The target was L-rhamnose mutarotase.

Target sequence: MRSVLALDLKDDAELIAQYEAHHRRIWPEIARHLRQHGVTAMEIYRLGTRMMMIMETDDAVFDAAAMAAATADDPKVREWEELMWRFQAPTPWTPTGQKWIPMTRIFDLAGQAGEEDQED

Starting nanobody, numbered sequentially along its chain: EVQLVESGGRLVRTGGSLRLSCAASGFTPSINVLGWFRQAPGKEREVVAAISIGDGSTWHADFVKGRFTISRDNAKNTVYLQMNSLKPEDTAVYYCAAFSVFGVRGGDYYWGQGTQVTVSS

In silico complex, binder last:
């Protein structure tokens, strides 16, 4: 399954540079946490202070309850999330106390009728 | 906004059973897991069980496996924790929580006020 999420960065060039530096090589414990819970791909993009995450999960492995429980239980994962918050900021639409929020897909070309199809 | 209200905590004897309830409302798009945490005197709050809002899959901590069961009544927006074979070590304040796989700022989850469970010898 593919998910697209949004989050902002604080508007400070040095903090943005540090955030990007942390993502050139994340902590091994965080990479392991993601892979163990069925995250098969993850990319983060930035334009100015706005970020977008594209995440893919293996439906046979991914378990939101187990992943959320592991985040709550693992001090290293909690430590990483606190470090990330030094740099991150809510978007104007982020509910109080939240970080990454899902974006709504408003268009999917694959879901559009193909006029070339003759087999109706 | 997310609101969580627990009930059902009380004094029980070792080996007894208890069911906790949590009325949950006001979910946001980023909230996809409900769960139970507990905090015993002098210890850190720890996750006990969790349930996915999406597909209803469940997770239980090893220290409660086979004894506690989390469940959800989709029609009532209520989450339960069935607690069987209770031990004195289960004595704690139990908190209902709403969270996501990415956590929330500052490690703050949406929490209920907590309900006291006391297991006597």
């Amino acid at each position: 399954m593919r998910s697209v999420l949004a989050l902002d960065l604080k508007d400070d060039a040095e903090l943005i540079a540090q955030y990007e530096a942390h993502h050139r090589r994340i902590w091994p414990e965080i990479a392991r946490h993601l892979r163990q819970h069925g995250v098969t791909a993850m990319e983060i993009y930035r334009l100015g202070t706005r970020m977008m995450m594209i995440m893919e999960t293996d439906d046979a492995v991914f378990d939101a309850a187990a992943m959320a429980a592991a985040t709550a239980d693992d001090p290293k994962v909690r430590e990483w999330e606190e470090l990330m918050w030094r740099f991150q900021a809510p978007t104007p639409w982020t509910p109080t106390g939240q970080k990454w929020i899902p974006m709504t897909r408003i268009f999917d070309l694959a879901g559009q009728a193909g006029e070339e199809d003759q087999e109706d | 906004e997310v609101q969580l209200v627990e009930s059902g905590g009380r004094l029980v004897r070792t080996g007894g059973s208890l069911r906790l309830s949590c009325a949950a409302s006001g979910f946001t798009p980023s909230i996809n897991v409900l769960g139970w945490f507990r905090q015993a005197p002098g210890k850190e709050r720890e996750v006990v069980a969790a349930i996915s809002i999406g597909d209803g899959s469940t997770w239980h901590a090893d220290f409660v496996k086979g004894r506690f069961t989390i469940s959800r009544d989709n029609a009532k927006n209520t989450v339960y924790l069935q607690m069987n074979s209770l031990k004195p070590e289960d004595t704690a304040v139990y908190y209902c929580a709403a969270f996501s796989v990415f956590g929330v700022r500052g490690g703050d989850y949406y929490w209920g006020q907590g309900t006291q469970v006391t297991v006597s010898s």

All structures and binding effects described here came from prediction, and none was measured.

## Trial 1: S52->T/V101->A

In the starting binder, the first template, CDR2 residue S52 grazed target A64 and A65. In CDR3, V101 rested against target A64 and M67, its backbone hydrogen-bonded to T71. In the prediction, the mutations seemed to strongly disfavor complex formation. No reliable pose emerged. Alanine may have left a hydrophobic gap, but neither mutation was tested alone.

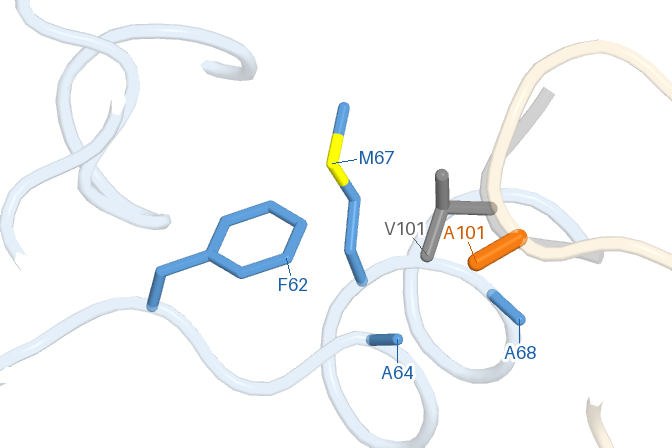
V101->A beside target F62, A64, M67 and A68, with the old side chain gray, the new one orange and target residues blue. Here and below, any dashes link polar atoms that lie close in one sampled model; the text follows the consensus of the predictions, so the two can differ.

## Trial 2: I51->V

Binder I51, in CDR2, made only glancing contact with target A65. The variant was predicted to bind about as well as the template, which stayed. Valine brushed the same residue, suggesting that the missing methyl group contributed little.

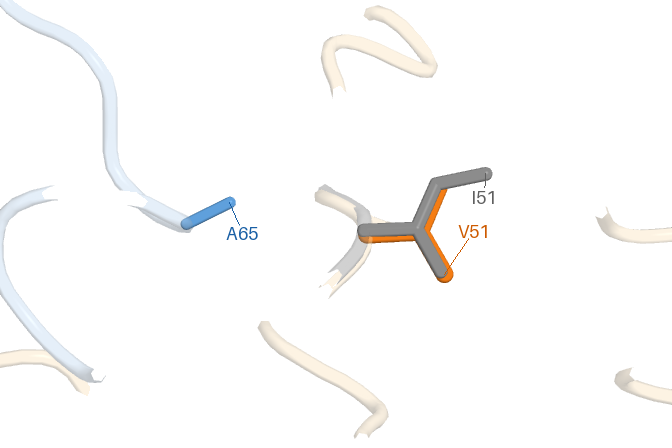
I51->V beside target A65.

## Trial 3: F102->I/R105->S

In the binder's CDR3, F102 sat among target L5, M53, M55 and W100, while R105 lay against target W85 and G97. With both mutations introduced, the computed verdict was impairment. The binder could not be placed with confidence. The smaller side chains plausibly covered less of this mostly hydrophobic surface, though their effects could not be separated.

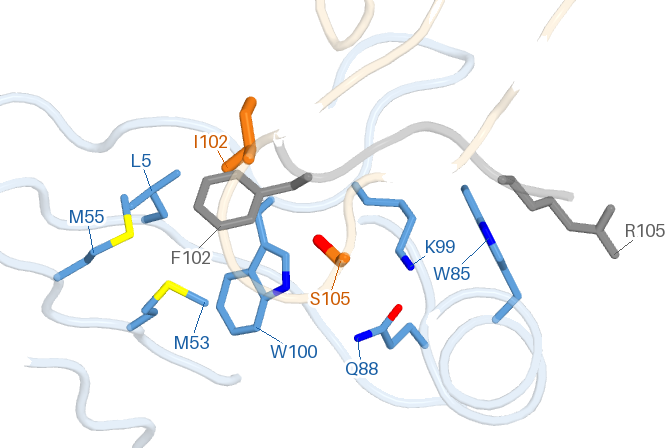
F102->I/R105->S with target L5, M53, M55, W85 and W100.

## Trial 4: V101->L/Y110->F

Binder V101 contacted target A64, M67 and T71, and binder Y110 hydrogen-bonded to target Q98 and the T96 backbone. Predicted affinity held roughly steady, and the template was retained. Leucine additionally reached target F62, while phenylalanine stayed against Q98 without either hydrogen bond. Binder F102 traded target L5 for M42. Extra packing may have offset the lost bonds, or both mutations may have mattered little.

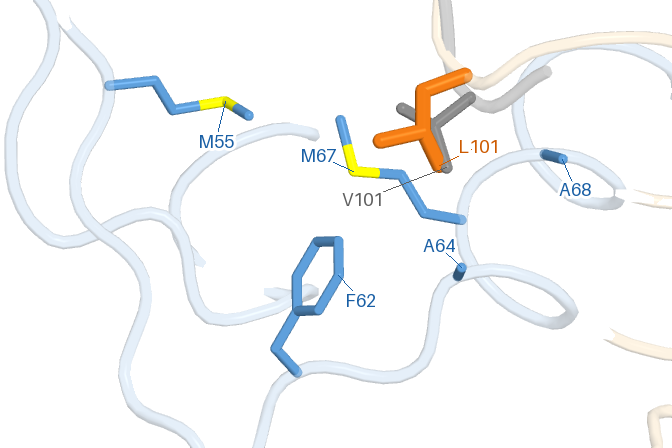
V101->L with target M55, F62, A64, M67 and A68.

## Trial 5: F99->M

Binder F99, in CDR3, leaned on A68 in a target helix. The predicted verdict was strongly favorable, and this variant became the template. Methionine kept that contact, and binder V101 now also reached target A68, although hydrogen bonds from binder S30 to target Q98 and from binder Y110 to target T96 disappeared. A flexible, nonpolar chain probably fitted against the helix more easily than a rigid ring.

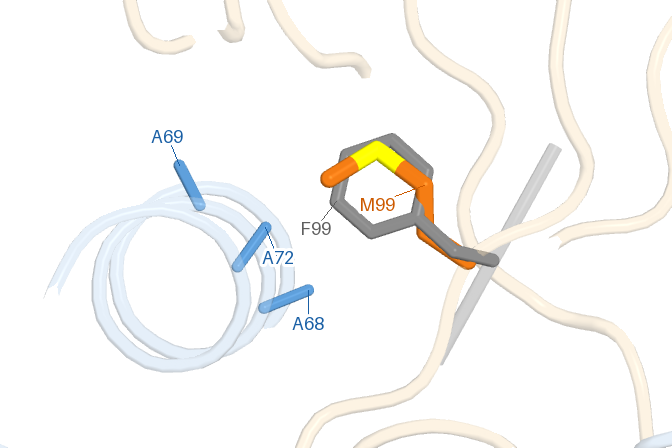
F99->M with target A68, A69 and A72.

## Trial 6: R105->Y

Binder R105 lay along target W85 and G97, sharing a backbone-to-backbone hydrogen bond with the latter. Relative to the template, the mutation seemed to heavily disfavor the modelled complex. The pose shifted, with tyrosine hydrogen-bonding to target H23 and meeting W80, M84 and W100. Binder V101 lost its bond to target T71, and binder F102 lost target M53. The new contacts apparently came at the expense of the loop's established fit.

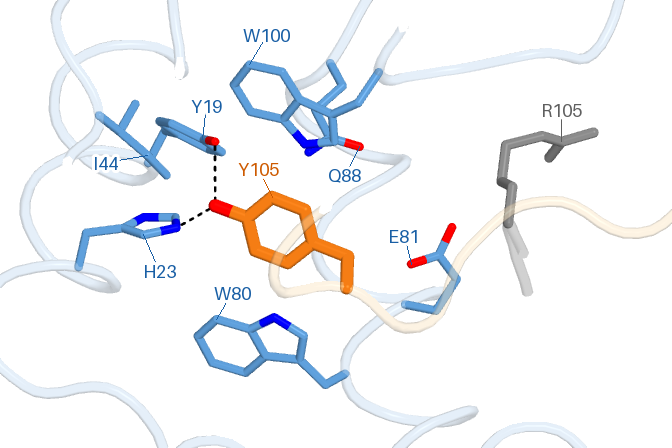
R105->Y, with the old binder laid onto the new pose, near target H23, W80 and W100.

## Trial 7: P29->A/S100->D

Binder P29, in CDR1, skimmed target P102, and binder S100 lightly touched target A68, T71 and Q98. The pair was predicted to bind far worse than the template. Alanine made no lasting contact, aspartate only grazed target A68 and W100, and binder S30 lost target I101. Partly burying an unpaired charge may have been costly, as may losing proline's rigidity.

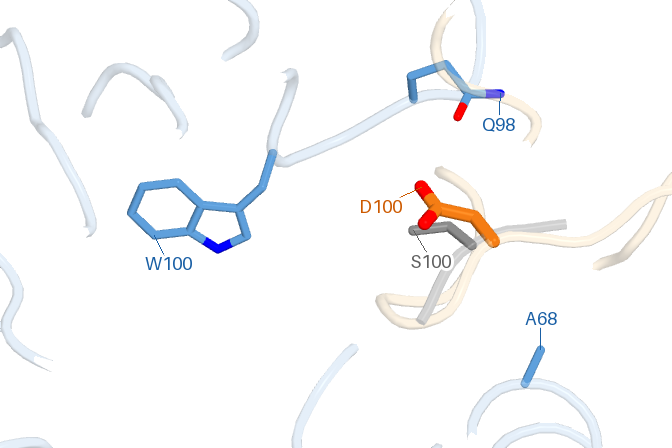
S100->D with target A68, Q98 and W100.

## Trial 8: P29->A/Y109->F

The same proline, at the edge of target P102, was mutated alongside binder Y109, which rested on target A72. The computed result was impaired binding. Alanine settled against target P102 and phenylalanine kept A72. Hydrogen bonds to target Q98 and T96 formed elsewhere, but binder V101 lost target A68 and T71, and binder F102 lost target M53. Those CDR3 losses may have outweighed the gains, though neither mutation could be blamed individually.

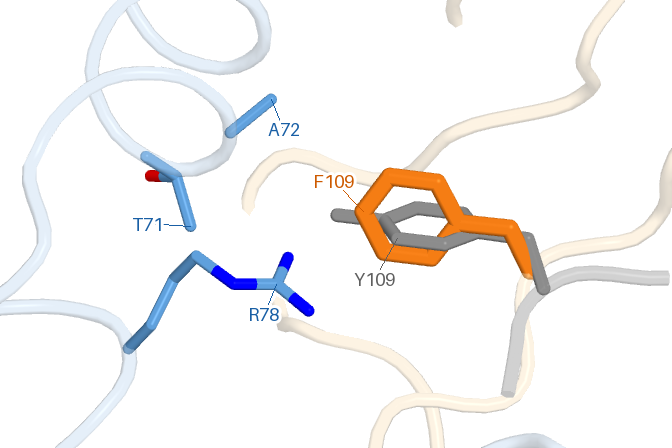
Y109->F with target T71, A72 and R78.

## Trial 9: W59->L

Binder W59, in CDR2, covered target A65, A66 and A69. With leucine there, predicted affinity fell sharply, and no dependable pose was found. These small alanines likely offered a shallow surface that a broad indole ring could cover and leucine could not.

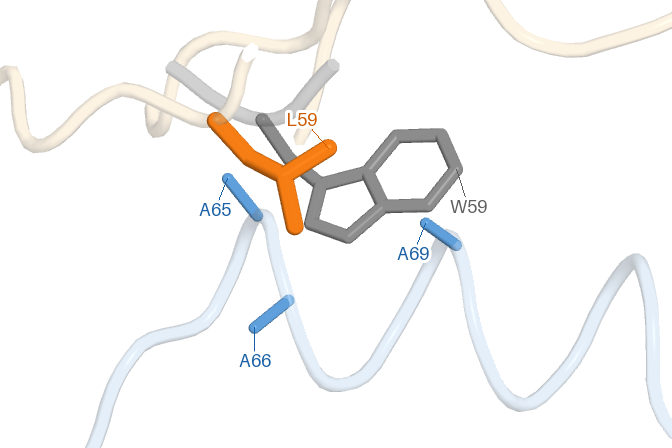
W59->L with target A65, A66 and A69.

## Trial 10: W59->L/Y110->W

Binder W59 spanned that alanine patch, while binder Y110 lay against target T96 in this template. For the pair, the predicted verdict was strongly unfavorable. Leucine retained only target A66, and the new tryptophan met target A72. CDR1 gained contacts with target Q98 and P102, without rescuing the design. Given trial 9, losing W59 was probably enough to explain the result.

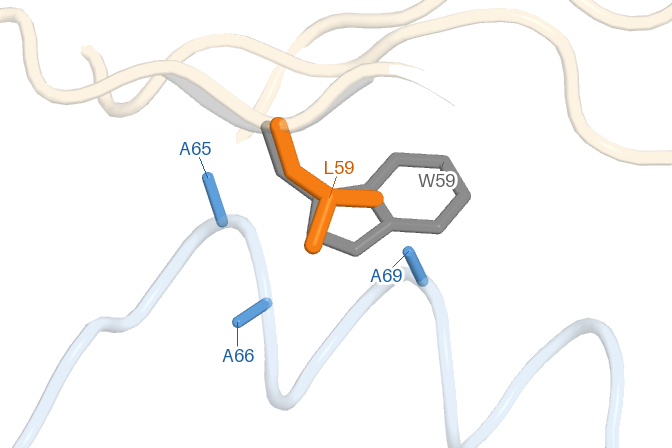
W59->L against target A65, A66 and A69.

## Trial 11: S100->G/Y109->W

Binder S100 brushed target A68, T71 and Q98, and binder Y109 sat on target A72. The mutations seemed to disfavor complex formation in the prediction. Glycine had no stable contact and tryptophan only skimmed target A68 and A72, although binder Y110 regained its bond to target T96. A looser loop or a poorly seated larger ring could have been responsible.

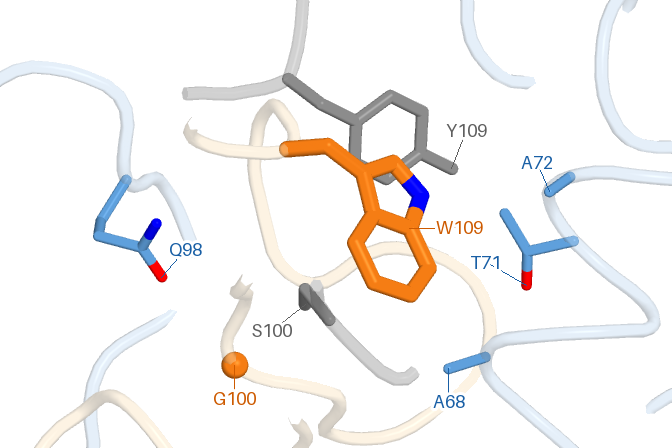
S100->G/Y109->W with target A68, T71, A72 and Q98.

## Trial 12: S100->R/Y110->R

Arginines replaced binder S100, in faint contact with target A68, T71 and Q98, and binder Y110, which leaned on target T96. The variant was expected to bind about the same, so the template stood. Binder R100 lay against target Q98 and hydrogen-bonded to it, while R110 scarcely reached target T96. Binder I31 lost target Q98, and binder V101 lost target A68. Gains and losses plausibly cancelled.

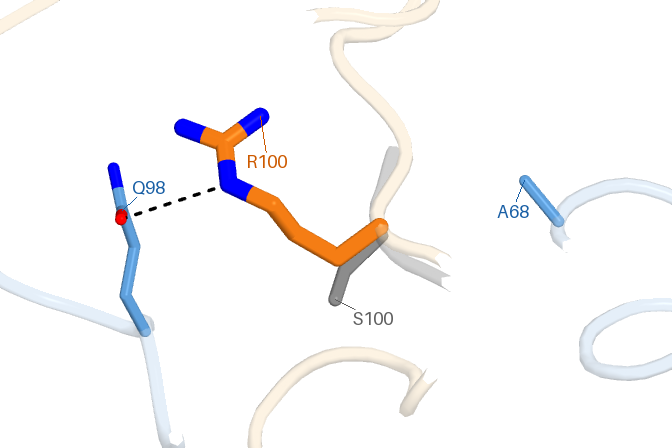
S100->R with target A68 and Q98.

## Trial 13: S30->G/V33->A

In the binder's CDR1, S30 contacted target P95, I101 and P102, and V33 pressed against target A64, A65 and A68. The computed verdict was improvement, and both mutations entered the template. The smaller residues touched the target only lightly, but binder T28 and Y110 gained hydrogen bonds to target Q98 and T96, respectively, and binder P29 settled onto target P102. Trimming one or both side chains may have let other residues seat better.

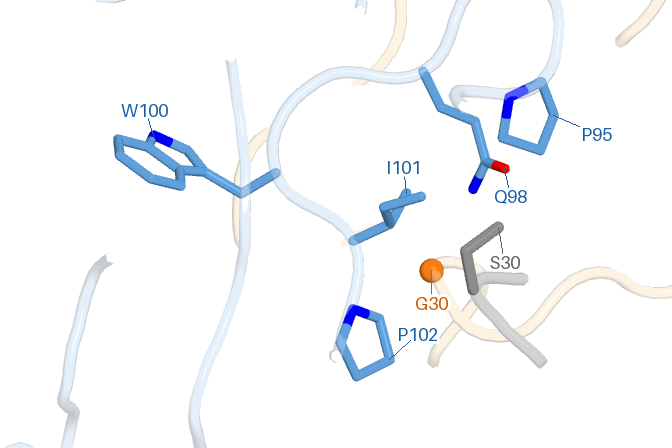
S30->G with target P95, Q98, W100, I101 and P102.

## Trial 14: W59->E/R105->E

Binder W59 covered target A65, A66 and A69, while binder R105 met target W85, K99 and the G97 backbone. With both glutamates, predicted affinity dropped steeply. Binder E59 still touched the alanines, but the pose moved and E105 reached target residues including Y19, H23, W80 and Q88. As in trial 6, the CDR3 contacts with target T71 and M53 were lost. That rearrangement, or a charge on the nonpolar alanine patch, may have outweighed the new hydrogen bonds.

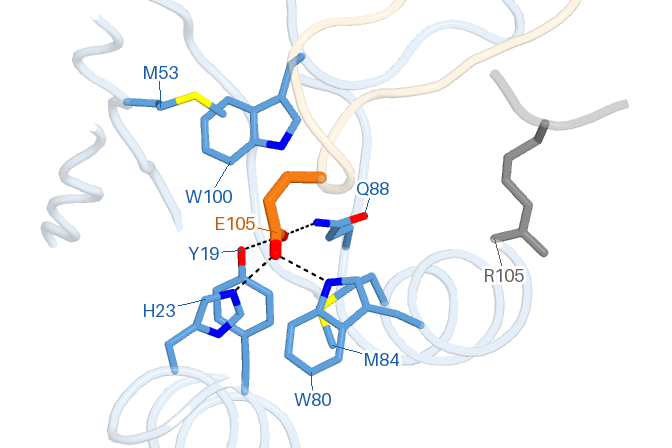
R105->E, with the old binder laid onto the new pose, near target Y19, H23, W80 and Q88.

## Trial 15: N32->D/D108->A

Binder N32, in CDR1, grazed target A64, and binder D108, in CDR3, had no persistent target contact. The predicted verdict was favorable, and both mutations were carried forward. Neither position gained a contact. Elsewhere, binder P29 gained target I101 and a backbone hydrogen bond to Q98, and binder V101 exchanged target A68 for F62. Binder I31 lost target Q98, and binder R105 lost its bond to target G97. These mixed changes did not clearly explain the gain.

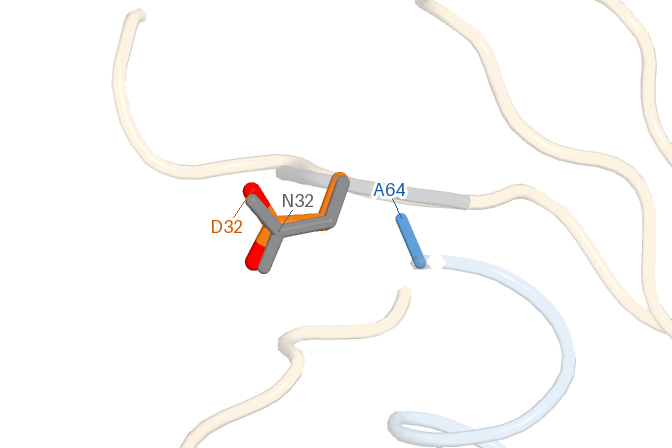
N32->D beside target A64.

## Trial 16: A33->Y/S100->F

Binder A33 lightly touched target A64, A65 and A68, and binder S100 brushed target A68 and T71. The mutations seemed to strongly disfavor the modelled complex, and the template was kept. No trustworthy pose resulted. One or both rings probably crowded the target helix.

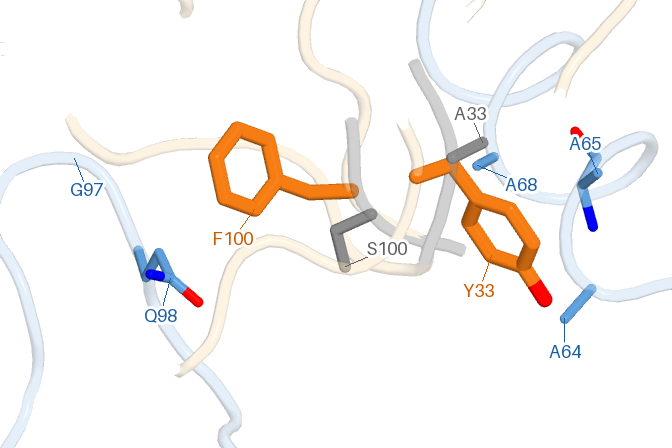
A33->Y/S100->F with target A64, A65, A68, G97 and Q98.

## The resulting design

The best design came from trial 15. It carried S30->G/N32->D/V33->A/F99->M/D108->A and was predicted to bind far better than the start.

Final sequence: EVQLVESGGRLVRTGGSLRLSCAASGFTPGIDALGWFRQAPGKEREVVAAISIGDGSTWHADFVKGRFTISRDNAKNTVYLQMNSLKPEDTAVYYCAAMSVFGVRGGAYYWGQGTQVTVSS

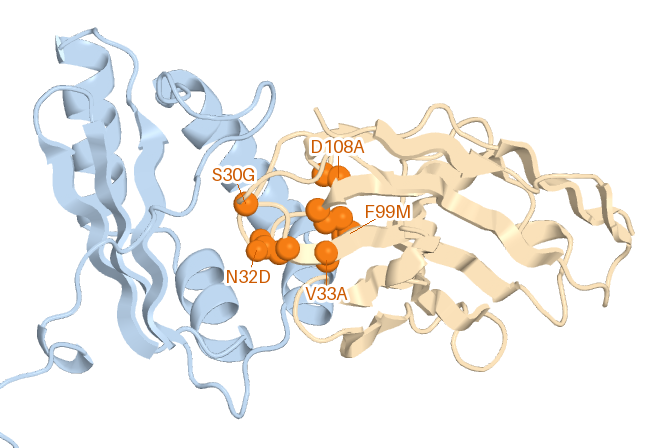
The whole final complex, with the target pale blue, the binder pale orange and side chains that differ from the start as orange spheres.

## What the predictions favored

Along the target's alanine-rich helix, the predictions favored a broad aromatic at binder position 59 and flexible methionine at 99, the only mutation that helped on its own. Binder V101 supplied aliphatic packing and a backbone hydrogen bond to target T71, and leucine was tolerated there in a paired trial. Binder F102 set an aromatic ring among target L5, M53, M55 and W100, while binder R105 ended against target W85, salt-bridged to E82.

Around this core, binder T28, P29 and Y110 hydrogen-bonded to target Q98. Binder S57 bonded to target D63, and framework E44 paired with target R78, though neither was varied. Small residues at binder positions 30 and 33 were favored as a pair, as was N32->D/D108->A.

Every variant that replaced binder P29, W59, F102, R105 or Y109 fared worse, although only W59 and R105 were tested singly. The predictions also argued against paired aromatics at 33 and 100, and against gaining new contacts at the cost of CDR3's hold on target T71 and M53.